The target was a VapC family toxin from a type II toxin-antitoxin system of Deinococcus. Its binding site was mostly helical, with adjoining strands and loops, and the binder was a helical minibinder of 77 residues. All structures and binding effects described here were computed, and none was measured.

Target sequence: MTTLAYLDTNALVKLYLPEAGGEEVVKLLDVVDGVVTSTLSYPESRSVFARALDRGLLGEEKYTEVLLAFEQDWPLAVRIEMTETIYRRAGDLMKPHPRLRTMDAVHLASALEAHRKYKLRFLTFDKVLREAAVALLGKKTVE

Starting binder sequence: MSEEEEEEEDKEKMVELAEKIAELLEEGKIEEAKKLASEFLSLVEKHKGNEELLIGFMKYFLRGLVRRVKIIQAERQ

Modelled complex:
């Protein structure tokens, strides 16, 4: 029985950046078997890292270190592809959850797909996404 | 060597590489870390269809992730 932490991009990047909330991610990683996320978290994370460099949060050397760590970690996560099933499911979530942003709906659709195979612990720091996740995955599945 | 024995040997090597890469990065030896990172990623690619192996390896790796996050958070000040 494999239990995976589903991390949206904001939670995922806390593994690499000095941001608030990293302690909560650490607590979750101590009780799961691995990580699952959407393949779209890759370009989203790369965008976050690039902006951190541009804004001076990271210097060039630290930016390189972050990218190396991220590239090492990325293939070890279970990655949910943006298939037709996933993006249609994300679209179907918009009417009942009209405040979801597009990428939040993709994360939730991806988590629903992963939950068909794995026991999940879903972690997001976005209130709107968390509320939708509770409605669809159940309160016990959501951090 | 059986597939299971090769898997376990590769998993052990992956753990060793990850630890060495982390050490090199802490020492500022970026180019040396890149060389080992390439070798590490080759092993991941070799086993990319073996979901059980990679998830199992992630359990070993989670301790390293936790340590890294704690270091990062301590530097946040």
């Amino acid at each position: 029985m494999t239990t995976l932490a589903y991390l949206d991009t904001n939670a995922l990047v806390k593994l690499y950046l000095p941001e608030a909330g990293g302690e909560e991610v650490v607590k979750l990683l101590d009780v799961v078997d691995g990580v699952v996320t959407s393949t779209l978290s890759y370009p989203e994370s790369r965008s976050v890292f690039a902006r951190a460099l541009d804004r001076g949060l990271l210097g060039e050397e630290k930016y390189t270190e972050v990218l190396l760590a991220f590239e090492q970690d990325w293939p070890l996560a279970v990655r949910i592809e943006m298939t037709e099933t996933i993006y249609r499911r994300a679209g179907d979530l918009m009417k009942p959850h009209p405040r979801l942003r597009t990428m939040d709906a993709v994360h939730l659709a991806s988590a629903l797909e992963a939950h068909r195979k794995y026991k999940l612990r879903f972690l997001t720091f976005d209130k709107v996404l968390r509320e939708a996740a509770v409605a669809l995955l159940g309160k016990k599945t959501v951090e | 060597m059986s597939e299971e024995e090769e898997e376990e040997e590769d998993k052990e090597k992956m753990v060793e590489l990850a630890e060495k890469i982390a050490e090199l990065l802490e020492e500022g030896k970026i180019e040396e870390a890149k060389k080992l990172a390439s070798e590490f990623l080759s092993l991941v690619e070799k086993h990319k269809g073996n979901e059980e192996l990679l998830i199992g390896f992630m359990k070993y790796f989670l301790r390293g992730l936790v340590r890294r996050v704690k270091i990062i958070q301590a530097e946040r000040q």

The site combined nonpolar target residues, including L15, V26, L29, L68 and L76, with acidic ones such as D30, D33 and D73. The binder's third helix supplied most of the starting contacts. Each candidate was made from the current lead, the best design up to that point, and compared with it.

## Candidate 1

Changing E to W at position 51 and Q to F at position 73 of the binder lowered predicted affinity. Binder E51 had formed a salt bridge with target K117 and a hydrogen bond with Y118, while binder Q73 had hydrogen-bonded to the backbone of target E19. The candidate could not be placed reliably on the target, so neither aromatic replacement could be assessed. The starting design remained the lead.

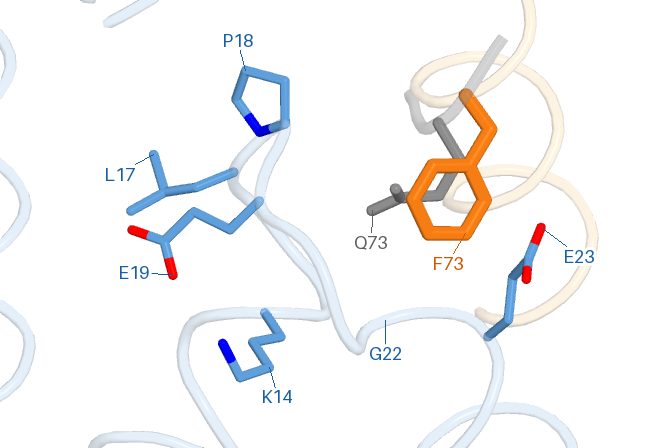
Q to F at binder position 73 near target P18, E19 and G22, with the old side chain in gray, the new one in orange and target residues in blue. Dashes in these pictures mark polar contacts in a single prediction; some don't hold up in repeat predictions, and the text doesn't count them.

## Candidate 2

R to A at position 68 was expected to weaken binding. Binder R68 had rested against target Y16 and formed a salt bridge with D73, and no dependable binding geometry emerged without it. Alanine has neither the reach nor the charge for those interactions, which suggested that the arginine helped anchor the third helix. The edit was discarded.

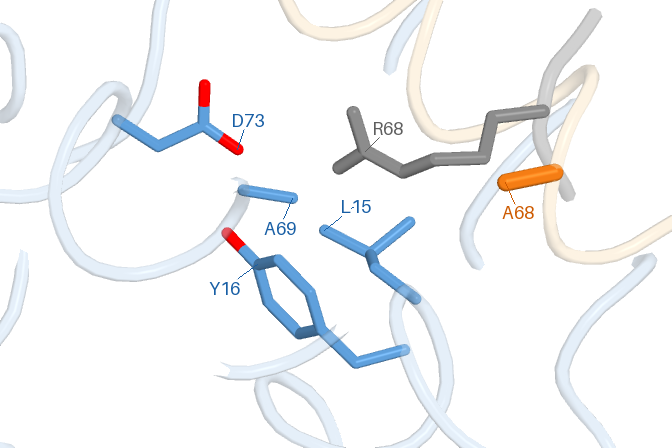
R to A at binder position 68, with target L15, Y16, A69 and D73.

## Candidate 3

With E to D at position 51 and R to I at position 76, the binder was predicted to be on par with the current lead. The shorter binder D51 lost the salt bridge to target K117 and only grazed Y118. Binder I76 kept target P18 but lost E19. The lost interactions may have mattered little, or been offset by new contacts of binder L62 and K70 with target D33 and V26, respectively. Neither edit was kept.

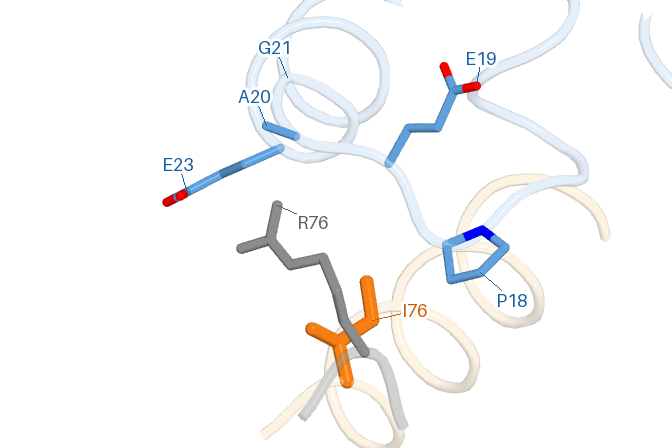
R to I at binder position 76, with target P18, E19 and A20.

## Candidate 4

Together, M to T at position 14 and K to I at position 34 reduced computed affinity. Binder M14 had only brushed target L76, whereas binder K34 had lain against target L68. No reliable complex was obtained, leaving the cause unresolved, and both edits were dropped.

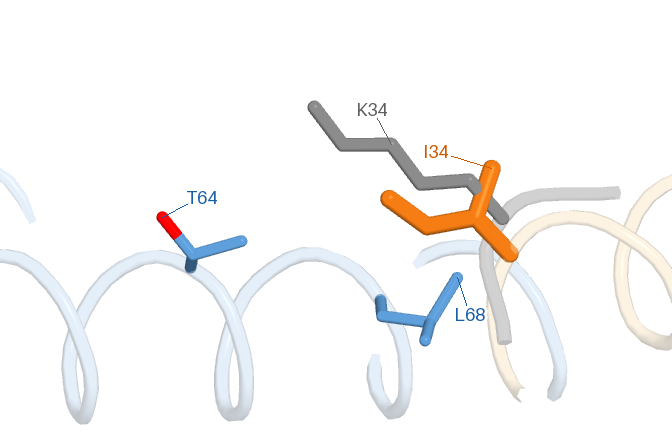
K to I at binder position 34, with target T64 and L68.

## Candidate 5

F to H at position 61 was expected to raise affinity for the target. Binder F61 had pressed against target D73 and L76. Histidine retained the L76 contact and hydrogen-bonded to D73, so the gain probably came from giving that carboxylate a polar partner while preserving a flat ring beside the leucine. Elsewhere, binder L62 gained target D33 and binder I72 lost target L17. This candidate became the current lead.

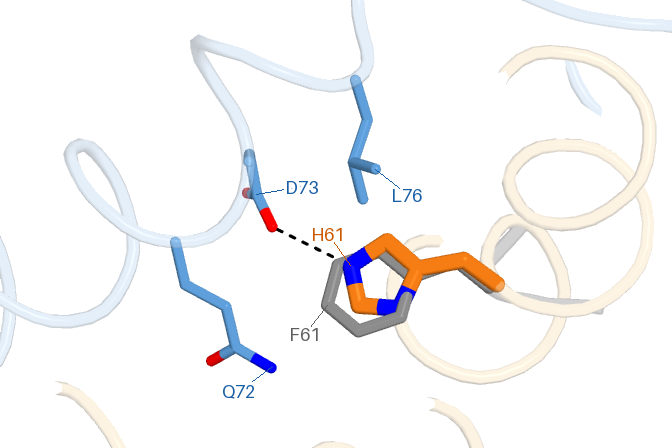
F to H at binder position 61, with target Q72, D73 and L76.

## Candidate 6

L to I at position 65 and K to R at position 70 gave a far better predicted binder than the current lead. Binder L65 had contacted target L29, whereas isoleucine, which branches closer to the backbone, settled against L15 and D73. Binder R70 kept the lysine's contact with target V26 and added a salt bridge to D30. Binder L25 also gained target L68. Better packing and the new charge pair could both have contributed, and both edits were carried forward.

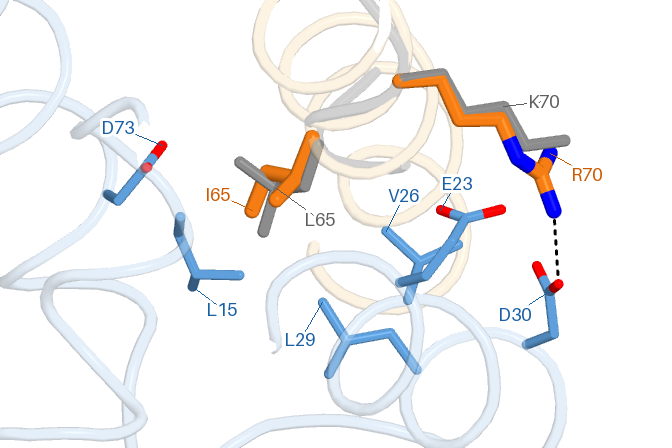
L to I at binder position 65 and K to R at position 70, with target L15, V26, L29, D30 and D73.

## Candidate 7

Changing A to S at position 37 and Q to M at position 73 left predicted affinity about the same. Binder S37 made less contact with target L68 than alanine had. Binder M73 stayed against target G22 but gave up the hydrogen bond to the E19 backbone, suggesting that this bond was dispensable. The current lead was retained.

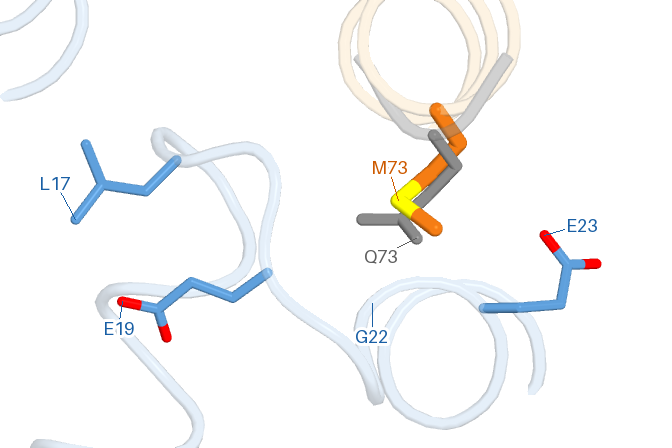
Q to M at binder position 73, with target E19, G22 and E23.

## Candidate 8

I to V at position 30 and I to L at position 65 were expected to lower affinity. The smaller binder V30 kept target E65 and exchanged E61 for T64. Binder L65 lost the packing against target L15 and made only glancing contact with L29 and D73, while binder V66 shifted from target V26 to L29. Looser packing at position 65 was a plausible cause, although this pair could not establish it. Neither edit was adopted.

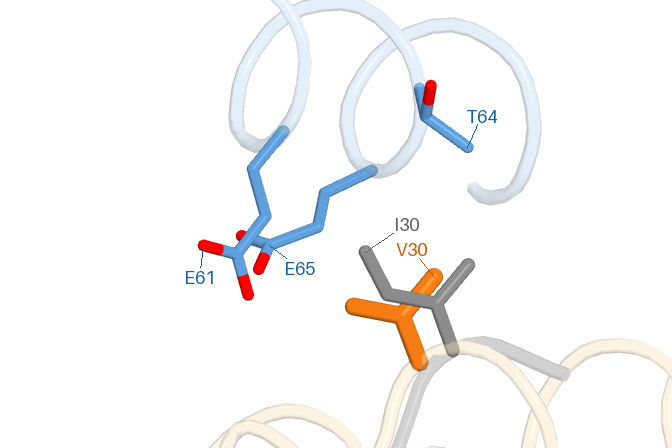
I to V at binder position 30, with target E61, T64 and E65.

## Candidate 9

K to S at position 34 and V to Q at position 44 produced a much poorer predicted binder. Binder S34 still met target L68. Binder Q44 kept the valine's contacts with target P75 and L76 and added a hydrogen bond to the Q72 backbone. However, binder A37 lost target L68 and binder V66 lost target V26. Placing an amide against a nonpolar patch may have cost more than the hydrogen bond returned, though the serine could also have been responsible. Both edits were discarded.

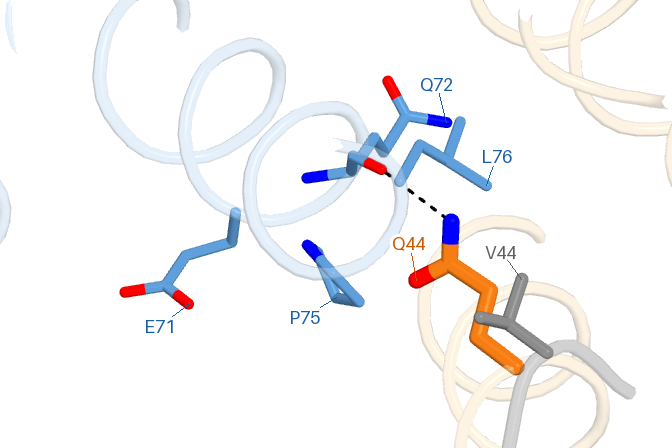
V to Q at binder position 44, with target Q72, P75 and L76.

## Candidate 10

E to Y at position 51 with I to K at position 65 sharply reduced computed affinity. Binder Y51 traded polar bonds to target K117 and Y118 for contact with V78. Binder K65 formed a salt bridge with target D73 but no longer packed against L15. Nearby, binder R68 lost both target Y16 and its hydrogen bond to the L15 backbone. The lysine may have disturbed the arginine by competing for the same aspartate, but its effect was not isolated. The lead did not change.

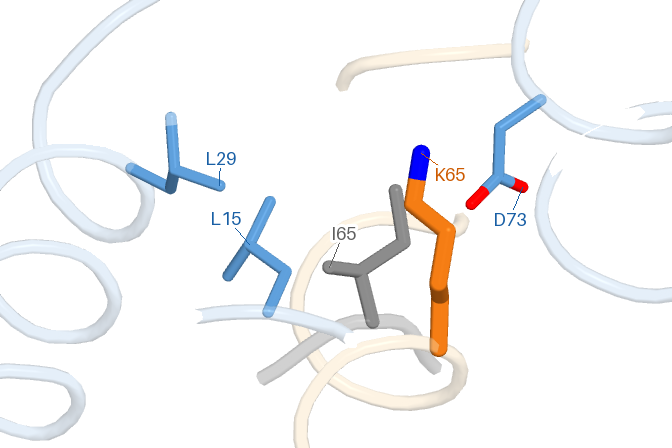
I to K at binder position 65, with target L15, L29 and D73.

## Candidate 11

R to M at position 68 and R to H at position 76 were expected to lower affinity substantially. Binder R68 had engaged target Y16, A69, D73 and the L15 backbone, and binder R76 had lain along the target loop from P18 to A20. No trustworthy arrangement of the complex was found. Methionine is long but uncharged, so the result agreed with a need for arginine's polar tip at position 68, though the histidine may have contributed. The edits were dropped.

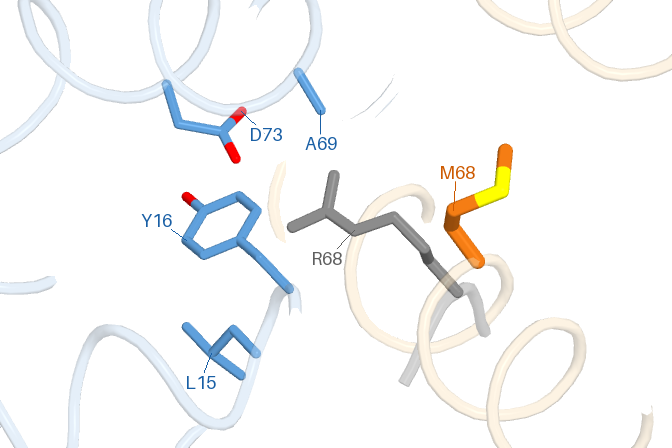
R to M at binder position 68, with target L15, Y16, A69 and D73.

## Candidate 12

L to M at position 25 and L to I at position 62 yielded a better predicted binder than the current lead. Binder M25 kept target L68 and extended to E65, while binder I30 lost target E61. Binder I62 retained target L29 and V32 and contacted G34 in place of D33. Both edits preserved nonpolar character, pointing to improved shape fit at one or both positions. This candidate became the current lead.

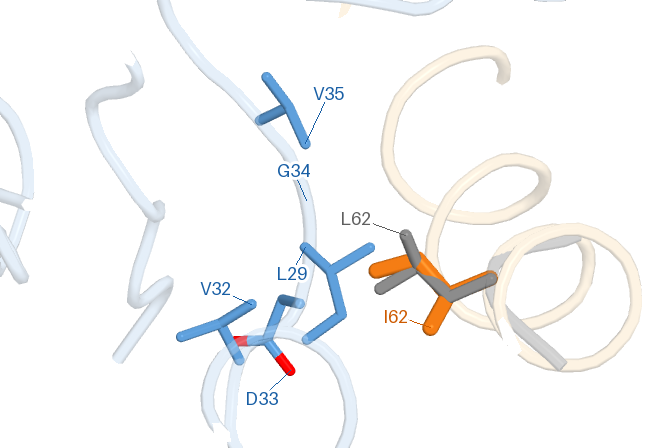
L to I at binder position 62, with target L29, V32, D33 and G34.

## Candidate 13

I to L at position 65, made alone, lowered predicted affinity. As in candidate 8, the leucine lost target L15 and only skimmed L29 and D73. The salt bridge between binder K59 and target D33 also disappeared. Because the two side chains are isomers, the preference appeared to reflect branching, and it supported a role for isoleucine in the gain of candidate 6. Isoleucine was retained.

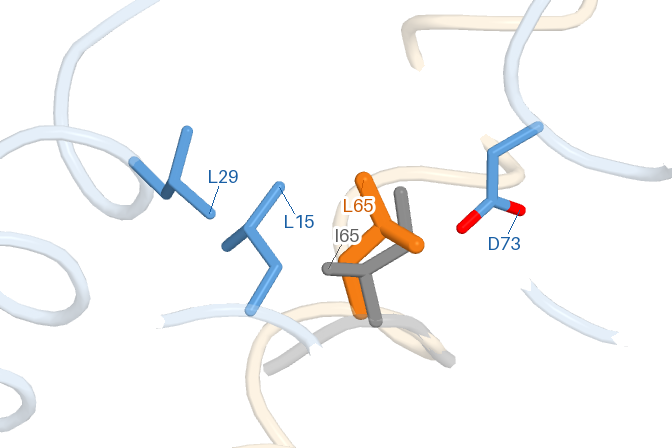
I to L at binder position 65, with target L15, L29 and D73.

## Candidate 14

V to Y at position 69 was expected to weaken binding greatly. The tyrosine kept the valine's contacts with target L15, G22 and V26 and also reached E23, hydrogen-bonding to its backbone. Yet binder I62 lost target V32, binder R70 lost target V26, and binder R68 lost its bond to the target L15 backbone. The ring was probably too large for the space and displaced the helix. Valine was retained.

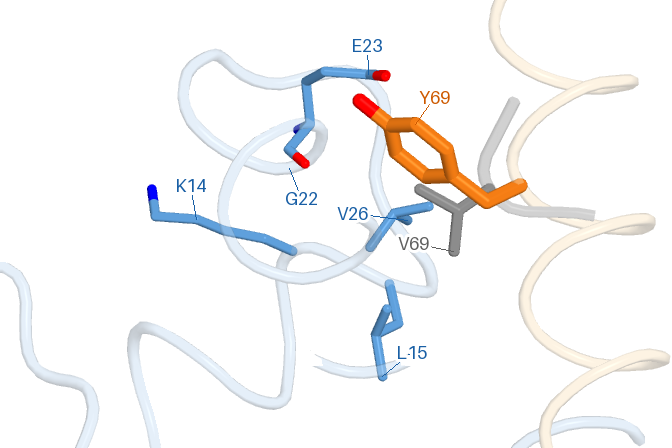
V to Y at binder position 69, with target L15, G22, E23 and V26.

## Candidate 15

A to H at position 18 and A to R at position 37 gave a far poorer predicted binder. Like the alanines before them, binder H18 lightly touched target Q72 and binder R37 lay against target L68. Binder I62 lost target V32, and binder H61 gained packing against target D73. These modest shifts did not explain so large a decline, although crowding by the bulkier side chains was possible. Neither edit was kept.

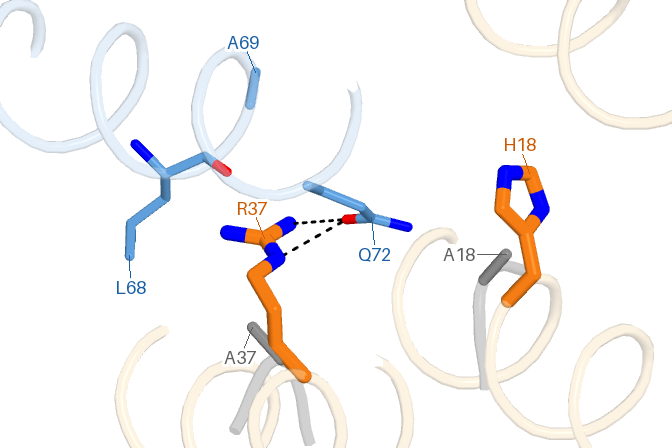
A to R at binder position 37 and A to H at position 18, with target L68, A69 and Q72.

## Candidate 16

Changing M to R at position 58 and Q to K at position 73 markedly lowered computed affinity. Binder R58 stayed against target L76 and hydrogen-bonded to its backbone, but lost V35. Binder K73 left target E19 and G22 and scarcely reached E23. Binder E51 also lost target K117 and Y118, and binder I55 lost target V78. Since position 73 had tolerated methionine, a charge in the nonpolar site at position 58 was the likelier cause, though untested alone. Both edits were discarded.

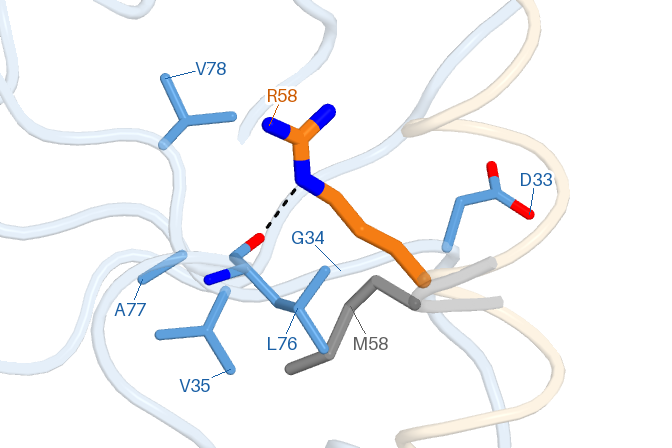
M to R at binder position 58, with target V35, L76 and V78.

## Final design and preferences of the site

Candidate 12 was the best design overall, with a confidently modelled interface and much stronger predicted binding than the start. It carried L to M at position 25, F to H at 61, L to I at 62 and 65, and K to R at 70.

Final binder sequence: MSEEEEEEEDKEKMVELAEKIAELMEEGKIEEAKKLASEFLSLVEKHKGNEELLIGFMKYHIRGIVRRVRIIQAERQ

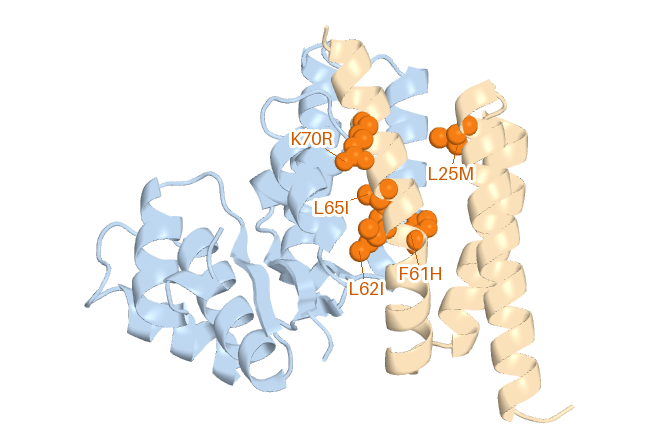
The final complex, with the target in pale blue, the binder in pale orange and side chains that differ from the start as orange spheres.

The predictions favored a third helix that met target D73 with two polar partners, histidine at binder position 61 and arginine at 68. Beside them, target L15 was best matched by compact, branched side chains, isoleucine at binder position 65 and valine at 69. Binder R70 opposite target D30, I62 against target L29 and V32, and M25 against target L68 were also favored, although each arrived with a second edit.

Paired edits further suggested keeping binder V44 and M58 nonpolar around target L76, and binder positions 18 and 37 small. Binder positions 51, 73 and 76 tolerated aspartate, methionine and isoleucine, respectively, without a net gain. The predictions argued against removing binder R68, placing leucine or lysine at position 65, or fitting a bulky ring at 69. More generally, they disfavored adding a hydrogen bond or salt bridge at the expense of the surrounding packing.